Designing a minibinder for a MerR family regulator

The target was a MerR family transcriptional regulator from Gammaproteobacteria, or possibly one domain of it: MTKQQLSGLLLDDECYLTLNELCQACMTQTEWVIELVEEGILEPAGSEVDNWRFSGPSLSRARTVHHLQHDLGVNMAGAALALDLMEEIKLMRERLSMLERHY

The starting design was a helical minibinder of 87 residues: SSKEEFEKEKKELLKELKKRLKDLEKVREELKKAGDIEIPATKKGLAKMKFQQALGMKAPSVEAKAIVINILIFEVKDMIKDTKALN

In silico complex, binder last:
């Protein structure tokens, strides 16, 4: 039962990272990731910082913000807006693809 | 009918794409006002920056700050063109 419940988390199509694992994946420090959560850019599972679990989409969002800030110099507010627009554009591209195929 | 639904969805998608283009252009102007970016004005200029980055060359830091926003703007413009061409 207990091992199946842990496997059940993986079978729910979610891979979770701890705060430290996310920091390592983004080559950054915990303070930066905490700022992303405080700004609402990331919404981890768990009630406390030491219990936070981050999904695959959270890793993708964090990597994008890190890239925008450190490689391109976009500030946090600009990166958050760009992320929102990127996600909306992805949905619109999917809609366009459906119209192209249906036609 | 399915033709009526197709035309309705095409029209709604086009409207939303044009709104997103305006939003992206607003973000670009705000970045330019912050004084920390120069944005390539053409697809040719953007392609040159991306090619230089692919070769391991660094773009000037100001222009690099705008590269993602310009990529998104050109992407939305292309989707507007493709959506208008659907019959």
């Amino acid at each position: 039962m207990t091992k199946q419940q842990l496997s059940g988390l993986l079978l729910d199509d979610e891979c979770y990272l701890t705060l430290n694992e996310l920091c390592q994946a983004c080559m950054t420090q915990t303070e930066w990731v905490i700022e992303l959560v405080e700004e609402g850019i990331l919404e981890p599972a768990g009630s406390e910082v030491d219990n936070w679990r981050f999904s695959g989409p959270s890793l993708s969002r964090a990597r994008t913000v890190h890239h925008l800030q450190h490689d391109l110099g976009v500030n946090m507010a600009g990166a958050a807006l760009a992320l929102d627009l990127m996600e909306e554009i992805k949905l619109m591209r999917e809609r366009l693809s459906m119209l192209e195929r249906h036609y | 009918s399915s033709k009526e639904e197709f035309e309705k969805e095409k029209k709604e998608l086009l409207k939303e794409l044009k709104k997103r283009l305006k939003d992206l252009e607003k973000v670009r102007e705000e970045l330019k006002k912050a004084g920390d970016i120069e944005i390539p004005a053409t697809k040719k200029g953007l392609a040159k920056m991306k090619f230089q980055q692919a070769l391991g060359m660094k773009a000037p830091s100001v222009e690099a700050k705008a590269i993602v926003i310009n990529i998104l703007i050109f992407e939305v413009k292309d989707m507007i063109k493709d959506t208008k061409a659907l019959n």

The site centered on a helix near the target's C-terminus, where L85, I89, M92, L96 and L99 formed a hydrophobic stripe bordered by the charged E88, R93, R95 and E100. From the binder's first helix, F6, L13, L17 and L24 lay along this stripe, while E16 and R20 formed salt bridges with target R95 and E88. The binder's third helix added L72, V76 and M79, and its E75 paired with target R93. All structures and binding effects described here were computed, not measured.

Predicted affinity after R20Y+N87Q, the first candidate, stood below that of the starting design. Binder R20 had rested against target M92 while pairing with E88, whereas binder N87 had only grazed target Y103. The mutant could not be placed reliably, so its contacts were unknown. A rigid aromatic ring may have fitted poorly where the flexible arginine had been.

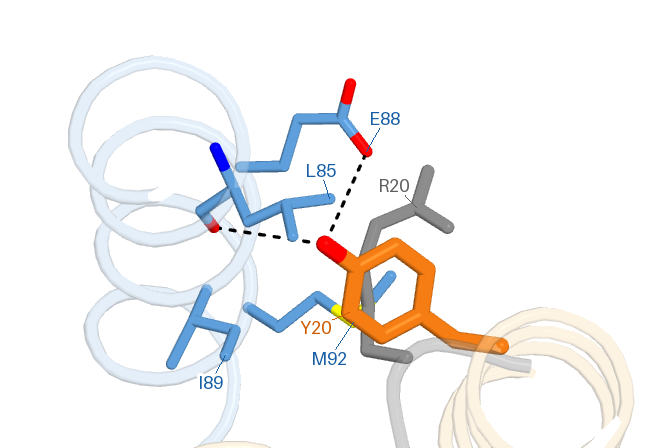
Binder mutation R20Y, with the old side chain in gray, the new one in orange, and target L85, E88, I89 and M92 in blue. In every panel, a dashed line is a polar contact in that particular model; the discussion ignores those that don't recur across predictions.

The K10M+L17W variant's modelled binding fell far short of the current lead, still the starting design. Binder K10 had been peripheral, just reaching target L99, but binder L17 had sat against target M92 in the middle of the stripe. No dependable binding mode emerged. Tryptophan is much larger than leucine and could have held the helices apart.

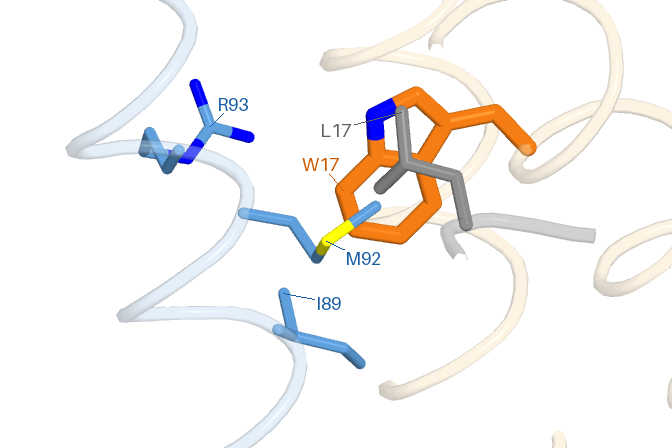
Binder mutation L17W beside target I89, M92 and R93.

In essence, L13V+T83W pushed predicted binding sharply downward. Binder L13 had nestled among target M92, R95, L96 and L99, and binder T83 had brushed L96. The new arrangement was uncertain. Valine has a shorter reach than leucine and suits helices less well, while tryptophan adds considerable bulk, so either mutation might have been responsible.

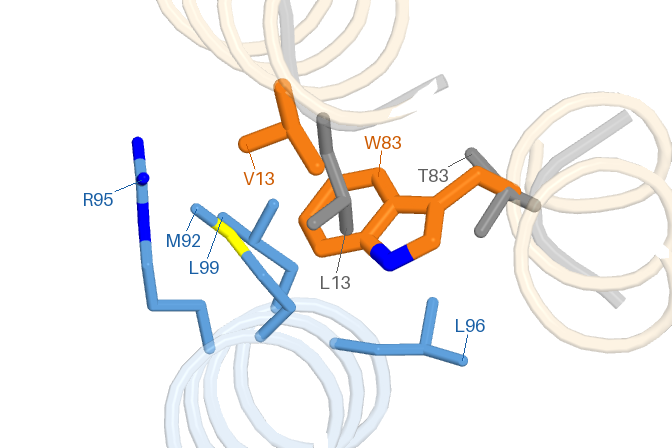
Binder mutations L13V+T83W with target M92, R95, L96 and L99.

It appeared that E16Y+E75W left computed affinity for the target much lower. Both binder glutamates had formed salt bridges, E16 with target R95 and E75 with target R93, and the mutant had no well-defined position on the target. Large neutral rings probably suited these arginine-lined edges poorly, although lost charge and added bulk could not be told apart.

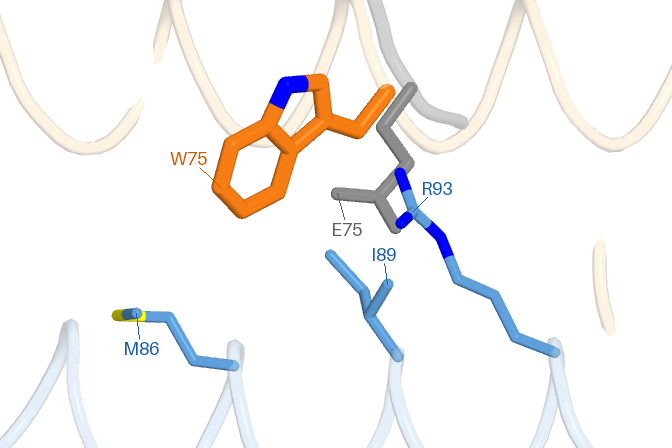
Binder mutation E75W near target M86, I89 and R93.

When L17A+I69E was tried, binding dropped, according to the model. Binder I69 had made no lasting contact with the target, while binder L17 had covered target M92. The resulting complex was too uncertain to inspect. Alanine may have left a gap over the methionine, or glutamate may have disturbed the binder's own packing.

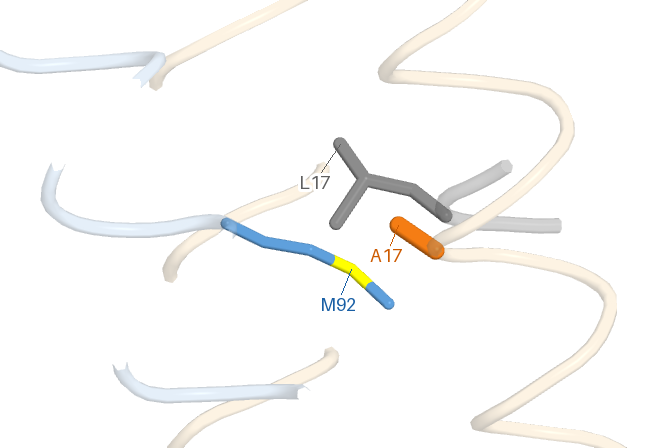
Binder mutation L17A opposite target M92.

Against the current lead, E16D+E75D likely won on predicted binding. Each mutation kept the negative charge and shortened the side chain by one methylene group. Binder D16 still paired with target R95, and D75 with target R93, though it no longer lay against that arginine as the glutamate had. The binder also shifted, moving its F6 from target Y103 to H102. The shorter acids perhaps allowed the helices to seat better, but neither was tested alone. This candidate became the current lead.

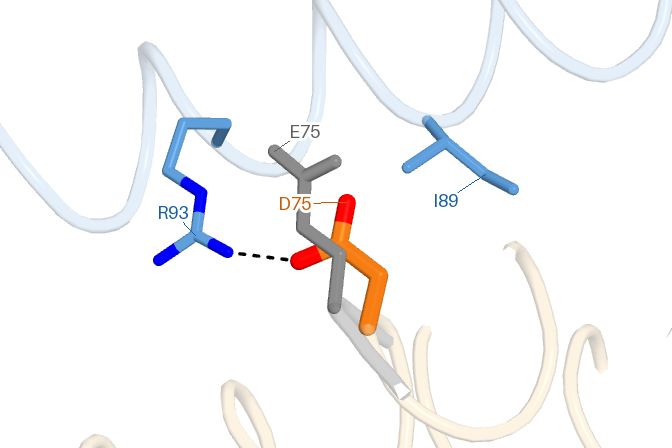
Binder mutation E75D with target I89 and R93.

Expected affinity after K65S+M79F stood below that of the new lead. Binder K65 had leaned on target G78, whereas serine only skimmed V74 and G78. Binder F79 kept the methionine's contacts with target R93 and L96 and also reached I89. Other packing appeared, but binder R20 left target M92, and binder D75 lost its salt bridge to target R93. Reduced coverage at position 65, or rearrangement around the stiff ring, could have outweighed the gains.

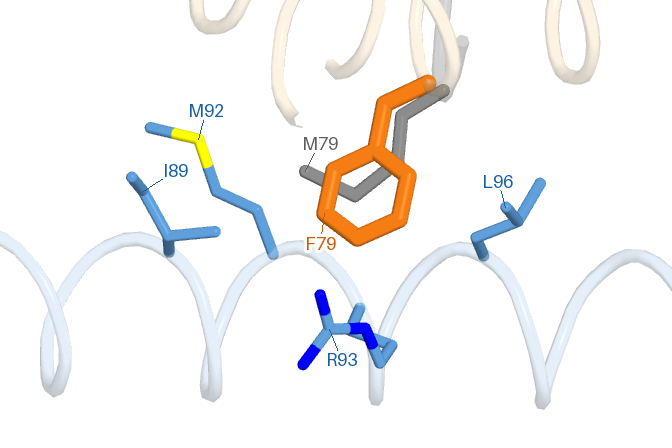
Binder mutation M79F among target I89, M92, R93 and L96.

The L13M+L86N variant underperformed the current lead in computed binding by a wide margin. Binder L13 had occupied the patch formed by target M92, R95, L96 and L99, and binder L86, in the terminal loop, had covered target L99 and E100. No trustworthy complex was obtained. A more flexible chain at the first position and a polar amide at the second plausibly weakened packing at this end of the stripe.

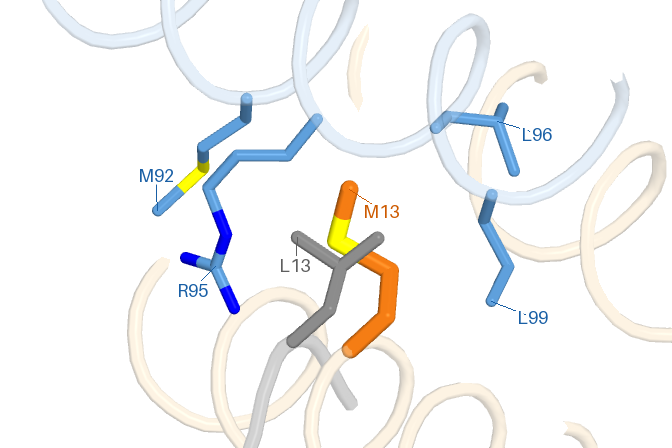
Binder mutation L13M with target M92, R95, L96 and L99.

Put simply, E12D+T83P drove modelled binding steeply downward. Binder E12 and T83 had made only glancing contact with target R95 and L96, respectively, and the mutant could not be positioned with confidence, so contacts explained little. Proline lacks the backbone amide hydrogen that helices use for hydrogen bonding, and it may have distorted the end of the third helix.

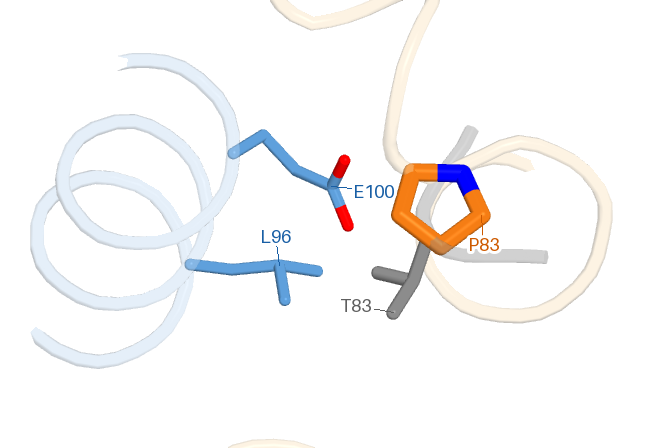
Binder mutation T83P near target L96 and E100.

The pair L17I+M79D seemed to leave predicted affinity far lower. Binder L17 had met target M92, and binder M79 had lain across target R93 and L96. What their replacements touched remained unresolved. Although aspartate can pair with arginine, burying its charge beside a leucine would probably be costly. Isoleucine, which branches closer to the backbone than leucine, may also have fitted less well.

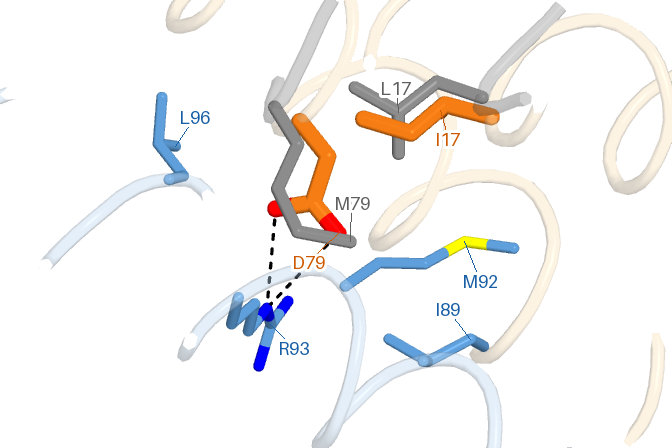
Binder mutations L17I+M79D with target I89, M92, R93 and L96.

With V27I+K65M, binding to the target rose in the model. Where lysine had met only target G78, binder M65 packed against G78, L81 and A82. Methionine offers a similar reach without the charge, which should suit a nonpolar surface left open by glycine and alanine. Binder I27 lightly touched target L81 and L85, where valine had made no steady contact. Elsewhere, binder S61 gained a hydrogen bond to the backbone of target N75, and binder F6 returned from target H102 to Y103. The contacts pointed toward M65 without isolating its effect, and both mutations joined the current lead.

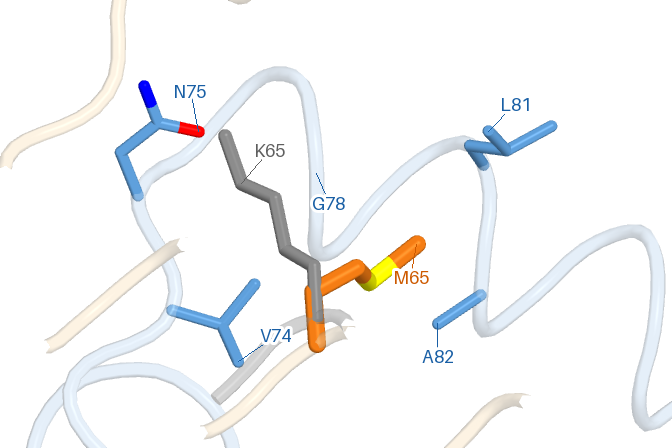
Binder mutation K65M with target V74, N75, G78, L81 and A82.

Against this lead, F6I+L24F likely tied on computed binding. Binder I6 touched target H102 and Y103 in place of L99 and Y103, and binder E7 gained a hydrogen bond to that tyrosine. Binder F24 retained target L85 and extended to I89, but binder L72 lost its own contact with I89. The changes apparently traded one set of contacts for another, and neither mutation was kept.

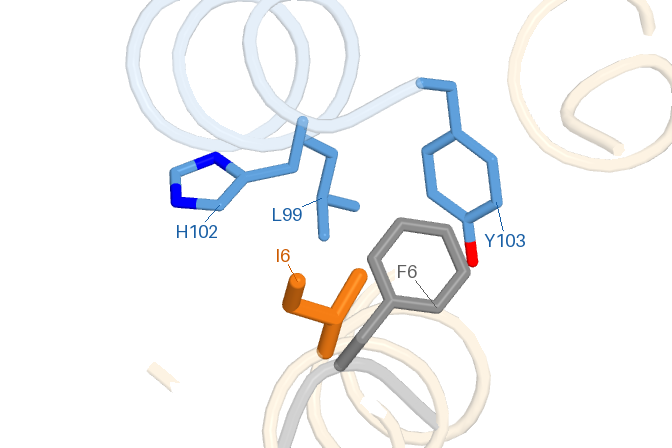
Binder mutation F6I beside target L99, H102 and Y103.

Predicted affinity after D16A+T83V stood about level with that of the current lead, which was retained. Binder A16 gave up the salt bridge to target R95 and only grazed M92 and R95, while binder V83 brushed target L96 as threonine had. Either the salt bridge contributed little, or its loss was offset by new contacts from binder D82 to target L96 and from binder N87 to target Y103.

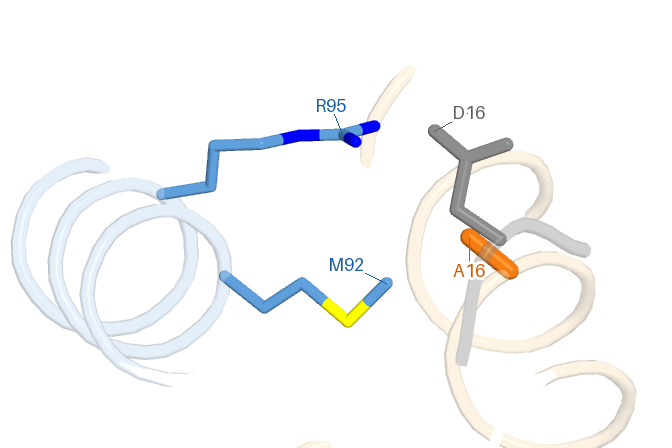
Binder mutation D16A with target M92 and R95.

The E12M+L24A variant's modelled binding trailed that of the current lead. Binder position 12 scarcely reached target R95 with either side chain. Binder L24, however, had packed against target L85, and alanine made no persistent contact. Binder I27 settled onto target L81, but this apparently did not compensate. Uncovering the stripe at L85 was the more plausible cause of the decline.

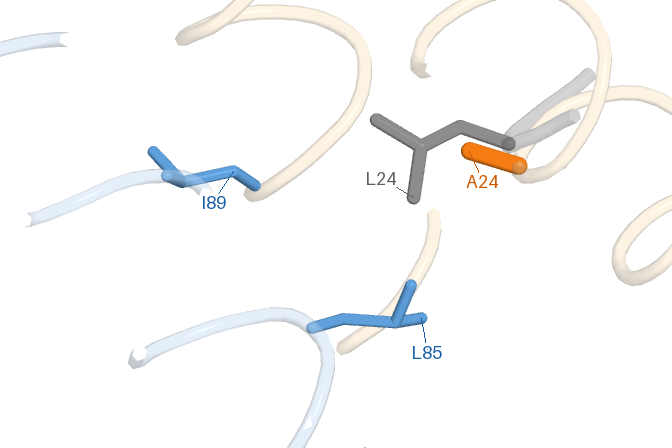
Binder mutation L24A opposite target L85 and I89.

On balance, F6M+V76T moved expected binding in neither direction. Binder M6, like isoleucine before it, exchanged target L99 for H102 while keeping Y103, and the hydrogen bond from binder E7 to that tyrosine reappeared. Binder T76 touched target I89 more faintly than valine had. Threonine's similar shape may have limited the cost, and the lead stayed unchanged.

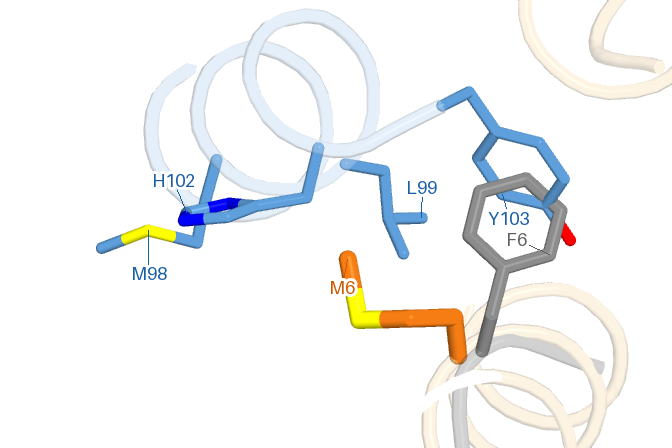
Binder mutation F6M near target M98, L99, H102 and Y103.

It appeared that R20T+N70Q left predicted affinity higher. Binder T20 replaced the arginine's salt bridge to target E88 with a hydrogen bond and still packed against M92, which binder M79 now reached as well. Binder position 70 had no steady target contact before or after. With a hydroxyl and a methyl group, threonine may have served both polar and nonpolar neighbors compactly, as the earlier tyrosine perhaps could not. An indirect effect of Q70 remained possible, and both mutations were carried forward.

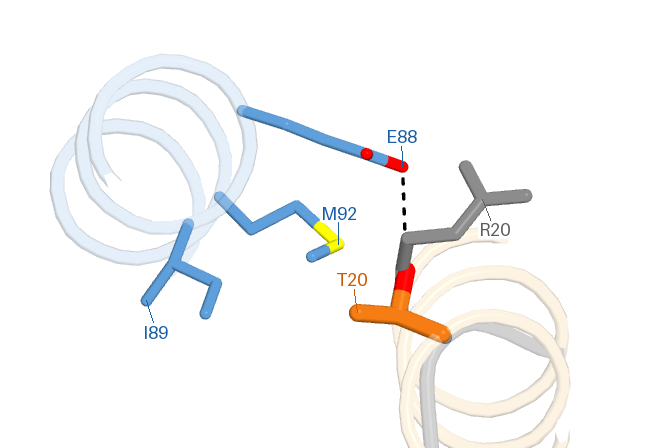
Binder mutation R20T with target E88, I89 and M92.

Against the updated lead, F74L+D75E likely tied on modelled binding. Binder position 74 made no steady target contact in either form. Binder D75 by then only just reached target R93, and glutamate restored the salt bridge, while binder L72 lost contact with target L85. Recovering the ion pair brought no evident net gain, and the candidate was set aside.

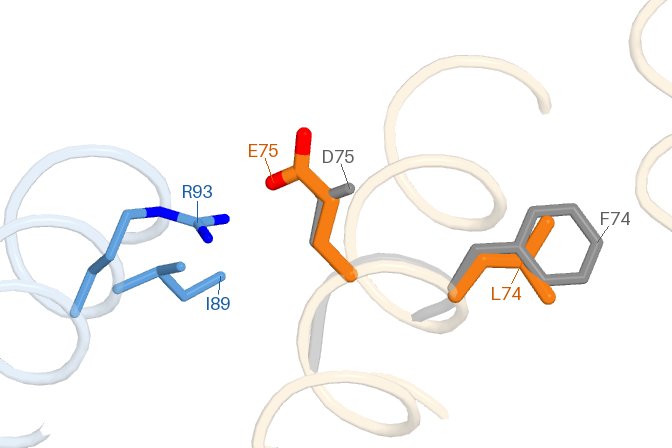
Binder mutations F74L+D75E with target I89 and R93.

The best design overall carried E16D+R20T+V27I+K65M+N70Q+E75D and was predicted to bind far better than the start, with a confidently modelled interface: SSKEEFEKEKKELLKDLKKTLKDLEKIREELKKAGDIEIPATKKGLAKMKFQQALGMKAPSVEAMAIVIQILIFDVKDMIKDTKALN

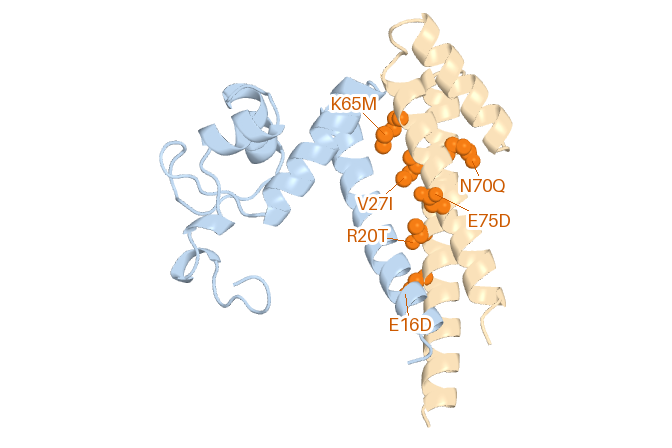
The whole final complex, with the target in pale blue, the binder in pale orange, and side chains that differ from the start as orange spheres.

For this target, the predictions favored continuous coverage of the hydrophobic stripe by medium-sized nonpolar side chains. Binder L13, L17 and M79 surrounded target M92 and L96, binder L24, L72 and V76 covered target L85 and I89, and binder L86 met target L99. Methionine at binder position 65 extended the packing to target G78, L81 and A82, near hydrogen bonds from binder Q53 and S61 to the target loop at L72 and N75. Along the edges, the favored design placed a small polar residue at binder position 20, facing target E88, and acids at 16 and 75, near target R95 and R93, although neither acid's salt bridge appeared indispensable. Binder position 6 accepted several hydrophobic shapes.

The predictions disfavored candidates that replaced binder L13 or L17, shortened position 24 or 65, put a polar group at 79 or 86, introduced aromatic bulk at 16, 20, 75, 79 or 83, or placed proline in the third helix. Because every candidate carried two mutations, each of these preferences remained an inference from paired changes.